How do you grip a helical surface where greasy side chains lie among acids and bases? Leucine, methionine and valine invite nonpolar packing, while their charged neighbors need partners or access to water. This is the problem posed by the target, a DUF1845 domain-containing protein from Vibrio nigripulchritudo, to a 69-residue, two-helix minibinder. All structures and outcomes here are computed by structure prediction, not measured.

Target sequence: MIMKLRSKRLIQLWDCTTNPSFTKKKRKPVDGSFIYSSLFSVVAYSTQKEITLVTKLAKEMTERLGDMTREKRDHIKNVHERFLSDIDTTELNPFRAAPYVELEIQHKKMTPVNALLIKIFVACDDYFLSLQKARRNGEISEKEQQEKRVEMLRYLERYMSEINERCIRFHKVRKEARNMK

Starting binder: SVEEKINKMFDKLWDDFERKLDEIFKKAKKKGFSSKELSKELRKLFKEFKKALDAFQKKAAKMKREARQ

Predicted complex (target, then binder):
Amino acid sequence: MIMKLRSKRLIQLWDCTTNPSFTKKKRKPVDGSFIYSSLFSVVAYSTQKEITLVTKLAKEMTERLGDMTREKRDHIKNVHERFLSDIDTTELNPFRAAPYVELEIQHKKMTPVNALLIKIFVACDDYFLSLQKARRNGEISEKEQQEKRVEMLRYLERYMSEINERCIRFHKVRKEARNMK
Amino acid sequence: SVEEKINKMFDKLWDDFERKLDEIFKKAKKKGFSSKELSKELRKLFKEFKKALDAFQKKAAKMKREARQ
């Protein structure tokens, strides 16, 4: 399965190994592909039929993560829509968007929350394209484009950090439950 | 919003559990718990957390229903 992104910064955020400045480290930075696998791990426990603390916690976390992720997607789309309503969308100059880069997605790890994560990256990418079009047509300055892009990237990074933290806390409970057996 | 309140309730529930978990490990270290004693305390806490999670889920479902009315 393929996710298509134009923004170099979003491509790097999804897969940090695509960053030419990436240095070899003992720990790989948390990127979108890592978050994708972490979400799948929690959801997998939520679908187990055995009723235990771990499976009940996983079910509740899956619901909370889903609600949070839908809220973030909706916010990103609302920011984009409000931006478009504030500018003249008449395109006076020809605009050629950067080509898509194709990112392979592990299909067997697809869950509703994982699909929403992909939609968030696509929504950010669409917003960045609109910012570039607006700048090229004189509706916003290069400084305004950069400020809005940085703000959205920080928003996305905070969301990713929150998911990662919640997944770590879940696995702490899971490991302690296993150790008691 | 209702969802925001529910999320705060869930976070508080989990924070309280983690605090109690840390307290058990500190107590075990100070008093030199055996593996059996530590396991007993952890099982008690996990049973308590499961009950609290069940109660939370019932309350959250009720809050969602009332918000739709």

Each round swaps binder residues in the working design, the best so far, which changes only when a variant beats it.

## Round 1

True or false: swapping aspartate 15 to valine would outperform the working design. False, it is predicted to bind far worse. Asp15, on the first helix, forms a salt bridge with target Arg169. Uncharged valine finds no lasting contact, so losing that pair probably explains the drop.

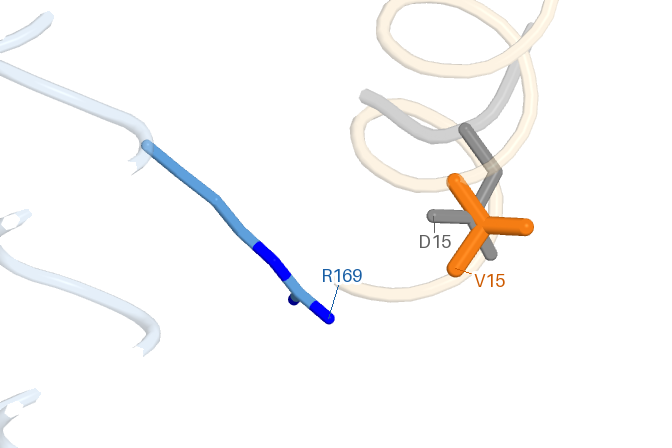
Aspartate 15 to valine near target Arg169, with the old side chain gray, the new one orange and the target blue. Each close-up shows one of several predicted models, with close polar atoms joined by dashes; the discussion ignores those that don't recur across predictions.

## Round 2

Should lysine 64 to phenylalanine bind worse than the working design? Yes, far worse in the prediction. Lys64, late in the second helix, pairs with target Glu63 despite the like charge of target Arg64 nearby. An aromatic ring cannot replace that salt bridge, but the variant cannot be placed reliably, so the cause is uncertain.

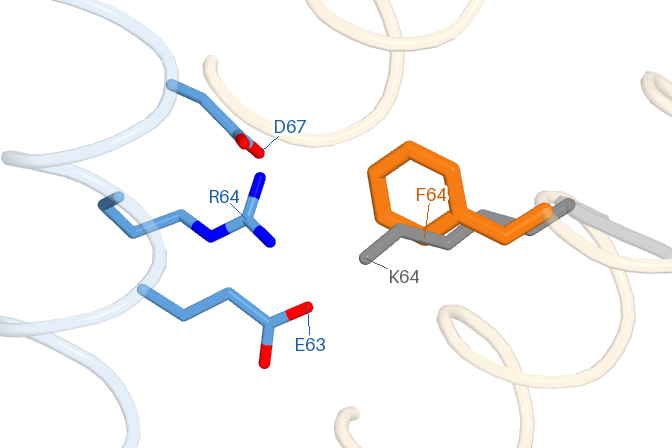
Lysine 64 to phenylalanine, laid onto the earlier pose, near target Glu63, Arg64 and Asp67.

## Round 3

Weaker or stronger: the binder with glutamine 57 to asparagine? Much weaker, as modelled. Both amides hydrogen-bond from the second helix to target Glu60, and asparagine also packs against it, while binder Phe10 loses its hold on that glutamate. The shorter reach may disturb the fit, though these contacts hardly explain so large a loss.

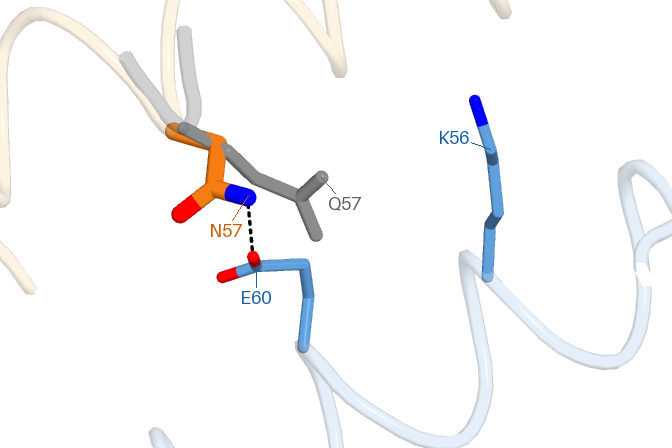
Glutamine 57 to asparagine beside target Lys56 and Glu60.

## Round 4

Is glutamate 18 to leucine better, worse or equivalent? Equivalent in predicted binding. Glu18, on the first helix, lies against target Arg169 and pairs with its charge. Leucine instead meets target Glu60 because the binder sits differently, so the tie says little about the original salt bridge.

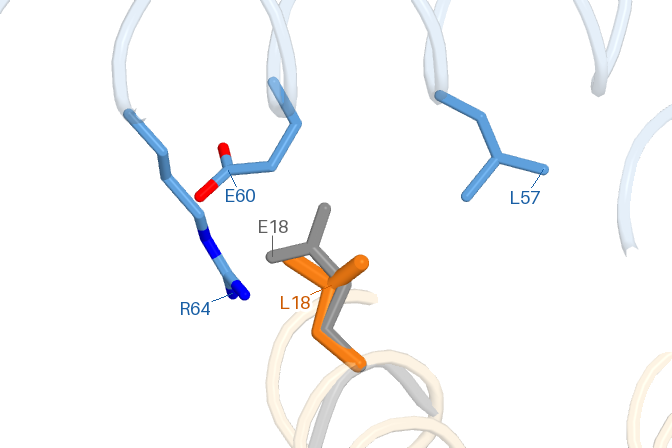
Glutamate 18 to leucine, with the old binder laid onto the new pose, near target Leu57, Glu60 and Arg64.

## Round 5

Is glutamate 3 to valine an improvement? No, its computed binding is on par. Near the binder's N-terminus, Glu3 only grazes target Asp67. Valine rests against that residue and removes a negative charge, with no evident benefit.

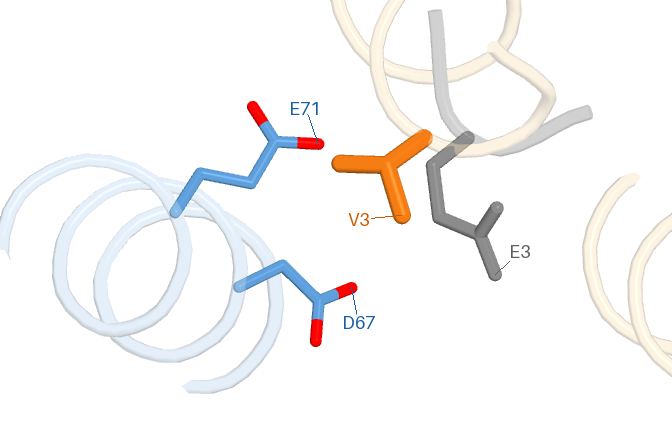
Glutamate 3 to valine near target Asp67 and Glu71.

## Round 6

True or false: leucine 21 to serine would outperform the working design. True, it is predicted to bind better. Leu21, on the first helix, merely brushes target Lys172. Serine hydrogen-bonds to target Glu176, and binder Phe46 gains packing on target Val173. A small hydroxyl apparently suits this charged spot better, and Ser21 joins the working design.

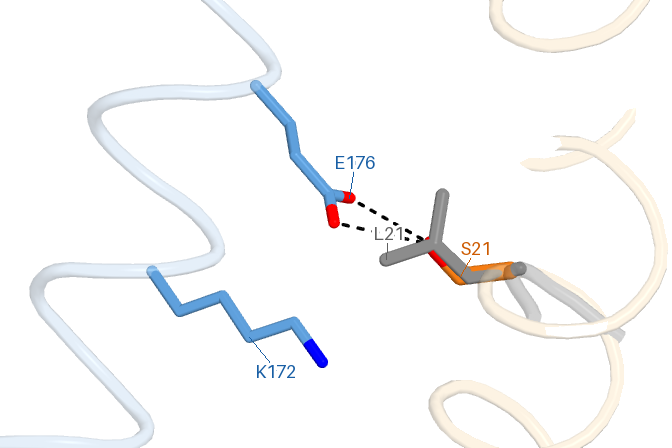
Leucine 21 to serine beside target Lys172 and Glu176.

## Round 7

Should we expect worse binding from glutamate 3 to leucine with phenylalanine 46 to tryptophan? Yes, the prediction is worse. Leu3 adds contact with target Asp67. On the second helix, Trp46 covers the same target patch as phenylalanine: Leu53, Val173, Glu176, Ala177 and Met180. However, binder Phe17, Glu18 and Ser21 lose contacts with target Val173, Arg169 and Glu176, respectively. The larger ring may displace them, but neither swap is isolated.

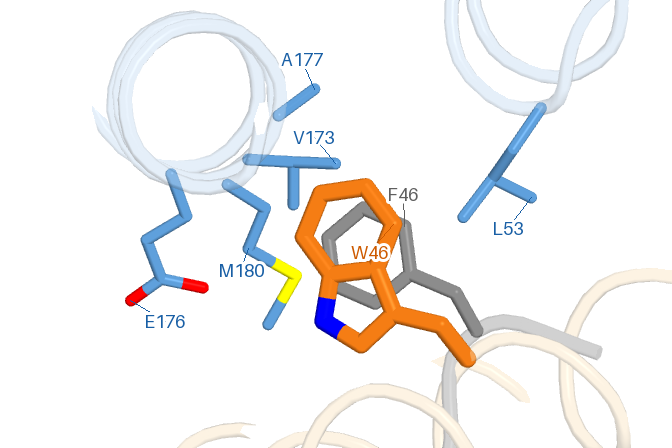
Phenylalanine 46 to tryptophan among target Leu53, Val173, Glu176, Ala177 and Met180.

## Round 8

Does glutamate 3 to serine make binding weaker or stronger? Neither, by prediction. Serine hydrogen-bonds to target Glu71 where glutamate had no stable partner. At this edge, the bond may be worth little more than one to water.

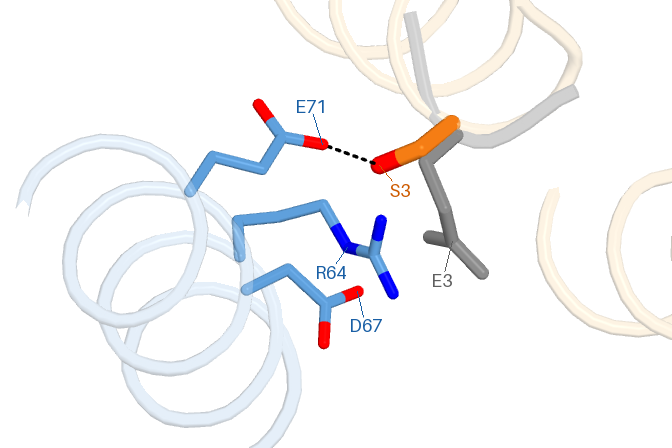
Glutamate 3 to serine near target Arg64, Asp67 and Glu71.

## Round 9

Evaluate glutamate 18 to leucine with phenylalanine 46 to alanine: better, worse or equivalent? Far worse, as computed. Leu18 trades target Arg169 for packing on target Lys172 and Val173. Ala46 scarcely reaches the patch the ring filled, and binder Arg43 lets go of target Met180. Since Leu18 alone tied earlier, the missing ring is the likelier cause, although that tie involved another pose.

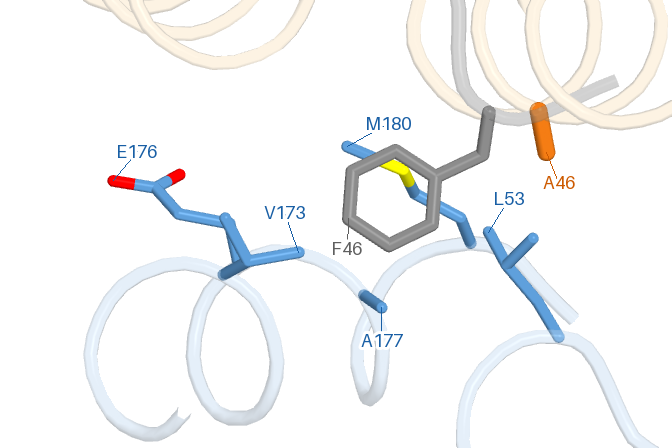
Phenylalanine 46 to alanine among target Leu53, Val173, Glu176, Ala177 and Met180.

## Round 10

Does isoleucine 6 to leucine with phenylalanine 46 to tryptophan improve on the working design? No, it is a predicted step backward. Leu6 packs on target Arg64, which isoleucine only skimmed, and Trp46 keeps the old ring's partners. Yet binder Ser21 and Phe25 lose target Glu176, and binder Asp22 loses its salt bridge to target Lys172. Both tryptophan variants break the Ser21 bond, suggesting crowding without proving it.

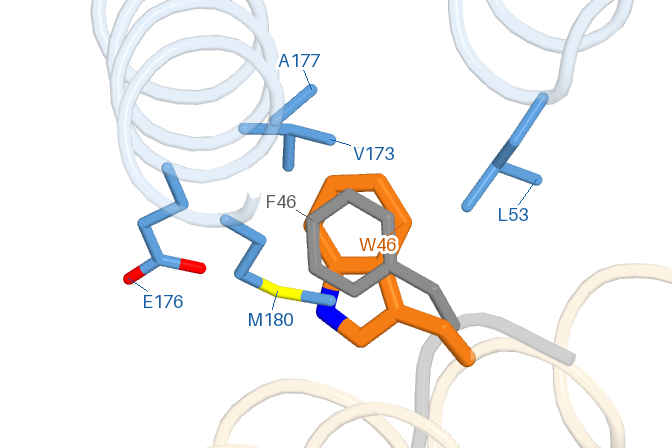
Phenylalanine 46 to tryptophan against target Leu53, Val173, Glu176, Ala177 and Met180.

## Round 11

True or false: glutamate 3 to aspartate with leucine 53 to glutamate would beat the working design. False, it is predicted to underperform. Neither acid at position 3 holds a contact. Binder Leu53 lies against target Lys56, Leu57 and Glu60, whereas Glu53, in a changed pose, packs on target Leu53 and hydrogen-bonds to its backbone. An acid may be unwelcome beside target Glu60, though the swaps are not tested separately.

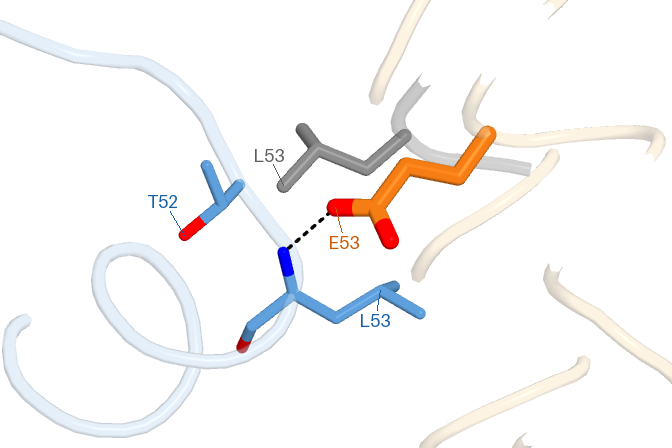
Leucine 53 to glutamate, with the old binder laid onto the new pose, near target Thr52 and Leu53.

## Round 12

In deciding what to keep, should we expect phenylalanine 10 to methionine with lysine 64 to leucine to bind worse? Yes, far worse in the model. The swaps remove a ring lying on target Leu57, Glu60 and Arg64, and the salt bridge to target Glu63. No dependable pose emerges, so new contacts are unknown. The result echoes round 2, another nonpolar replacement of Lys64, and leaves methionine's share unclear.

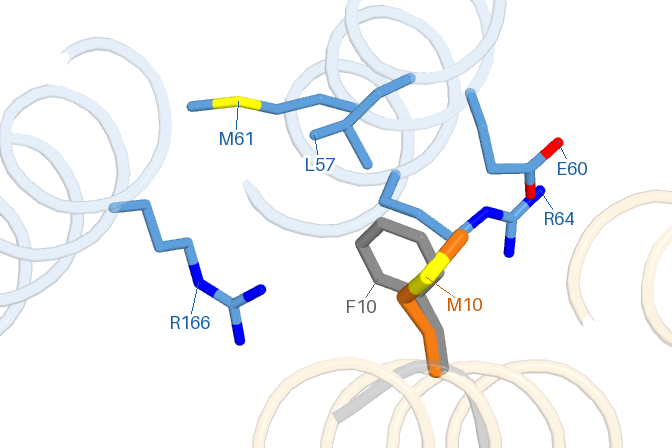
Phenylalanine 10 to methionine, laid onto the earlier pose, near target Leu57, Glu60, Met61, Arg64 and Arg166.

## Round 13

Weaker or stronger: glutamate 3 to valine with phenylalanine 25 to arginine? Stronger, by prediction. Val3 again touches target Asp67. Further along the first helix, Arg25 turns simple packing on target Glu176 into a salt bridge, although the polar links from binder Ser21 and Asp22 lapse. Valine alone tied in an earlier design, so the new charge pair is the likelier contributor. Both swaps carry forward.

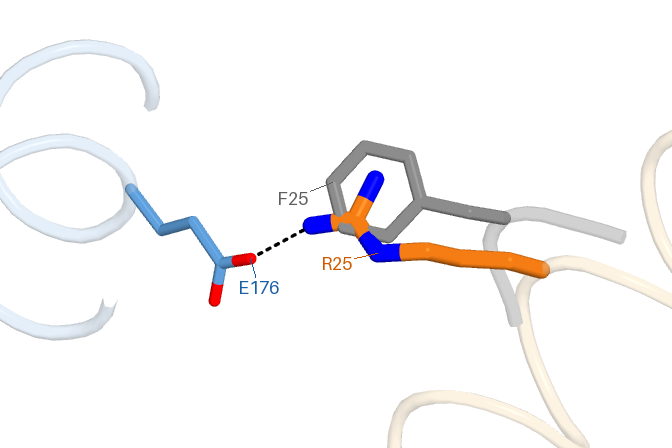
Phenylalanine 25 to arginine beside target Glu176.

## Round 14

Is tryptophan 14 to leucine with glutamate 18 to leucine better, worse or equivalent? Better, as modelled. Trp14 spans target Leu57, Met61, Arg169, Phe170 and Val173, and Leu14 retains only Arg169 and Val173. Leu18 gives up its salt bridge to target Arg169 to lie on target Lys172 and Val173. Meanwhile, binder Ser1 and Val3 reach target Glu71, and binder Asn7 bonds to the backbone of target Arg64. The two leucines may let the first helix settle more favorably, but the credit is joint, and both are kept.

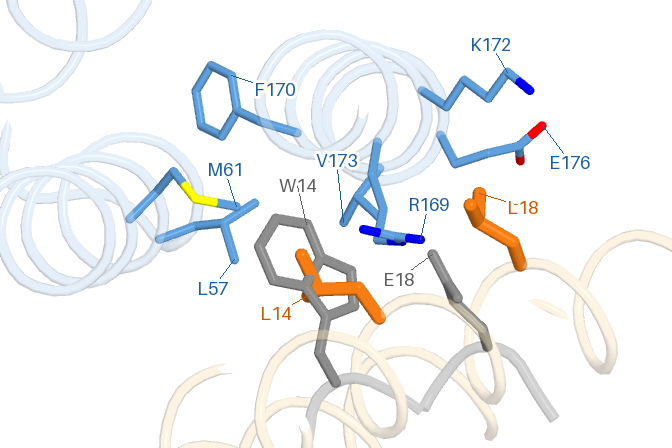
Tryptophan 14 to leucine and glutamate 18 to leucine near target Leu57, Met61, Arg169, Lys172 and Val173.

## Round 15

Is isoleucine 6 to threonine an improvement? No, predicted binding is about the same. Ile6 now packs on target Arg64. Threonine hydrogen-bonds to it instead, but binder Asn7 loses its own bonds to that arginine, so the exchange may cancel out.

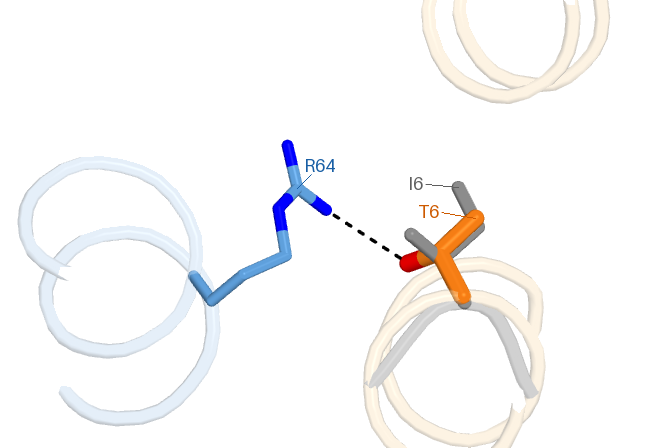
Isoleucine 6 to threonine beside target Arg64.

## Round 16

True or false: arginine 25 to phenylalanine with lysine 64 to arginine would outperform the working design. False, it is expected to bind worse. Phe25 hardly meets target Glu176, where arginine made a salt bridge. Binder Arg64 loses the lysine's pairings with target Glu63 and Asp67 yet remains near the positive target Arg64. Either loss could explain the decline.

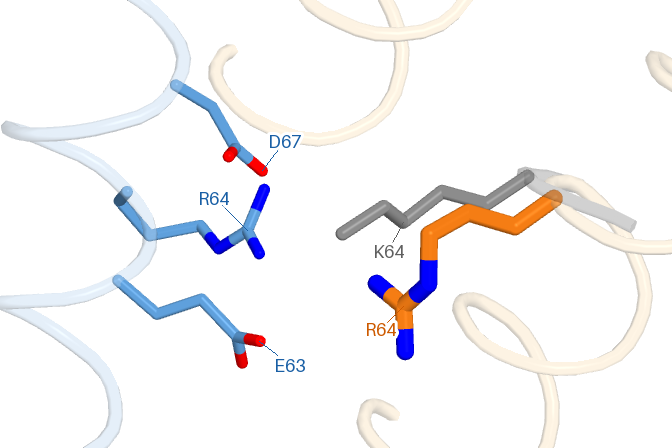
Lysine 64 to arginine near target Glu63, Arg64 and Asp67.

## The design and its target

The best design is that of round 14, carrying Val3, Leu14, Leu18, Ser21 and Arg25. It is predicted to bind far better than the start, with a confidently modelled interface.

Final binder: SVVEKINKMFDKLLDDFLRKSDEIRKKAKKKGFSSKELSKELRKLFKEFKKALDAFQKKAAKMKREARQ

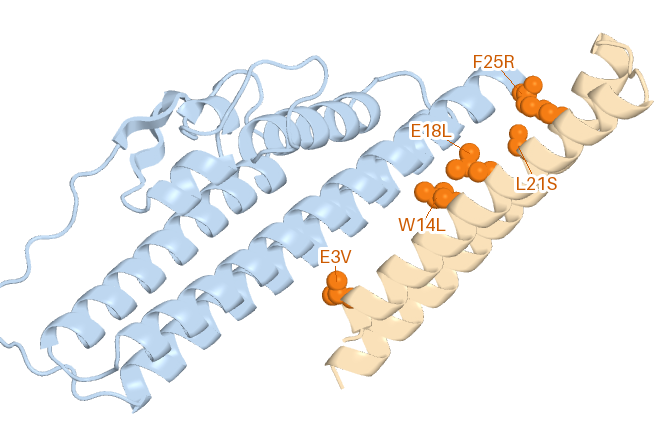
The final complex, with the target pale blue, the binder pale orange and the side chains that differ from the start as orange spheres.

The predictions favor a nonpolar core of well-fitted side chains. Binder Phe10 covers target Leu57 and Met61, binder Leu14, Phe17 and Leu18 gather around target Val173, and binder Phe46 covers target Ala177 and Met180. Variants with alanine or tryptophan at binder position 46, or glutamate at 53, all fare worse, though always alongside another swap.

Around that core, the predictions favor matched polar partners: binder Asp15 for target Arg169, binder Gln57 for target Glu60, binder Ser21 (which regains its hydrogen bond in the final model) and Arg25 for target Glu176, and binder Lys64 for target Glu63 and Asp67. They disfavor shortening Gln57 or making Asp15 or Lys64 nonpolar. Binder positions 3 and 6 appear tolerant, and a new contact there brings no predicted gain by itself.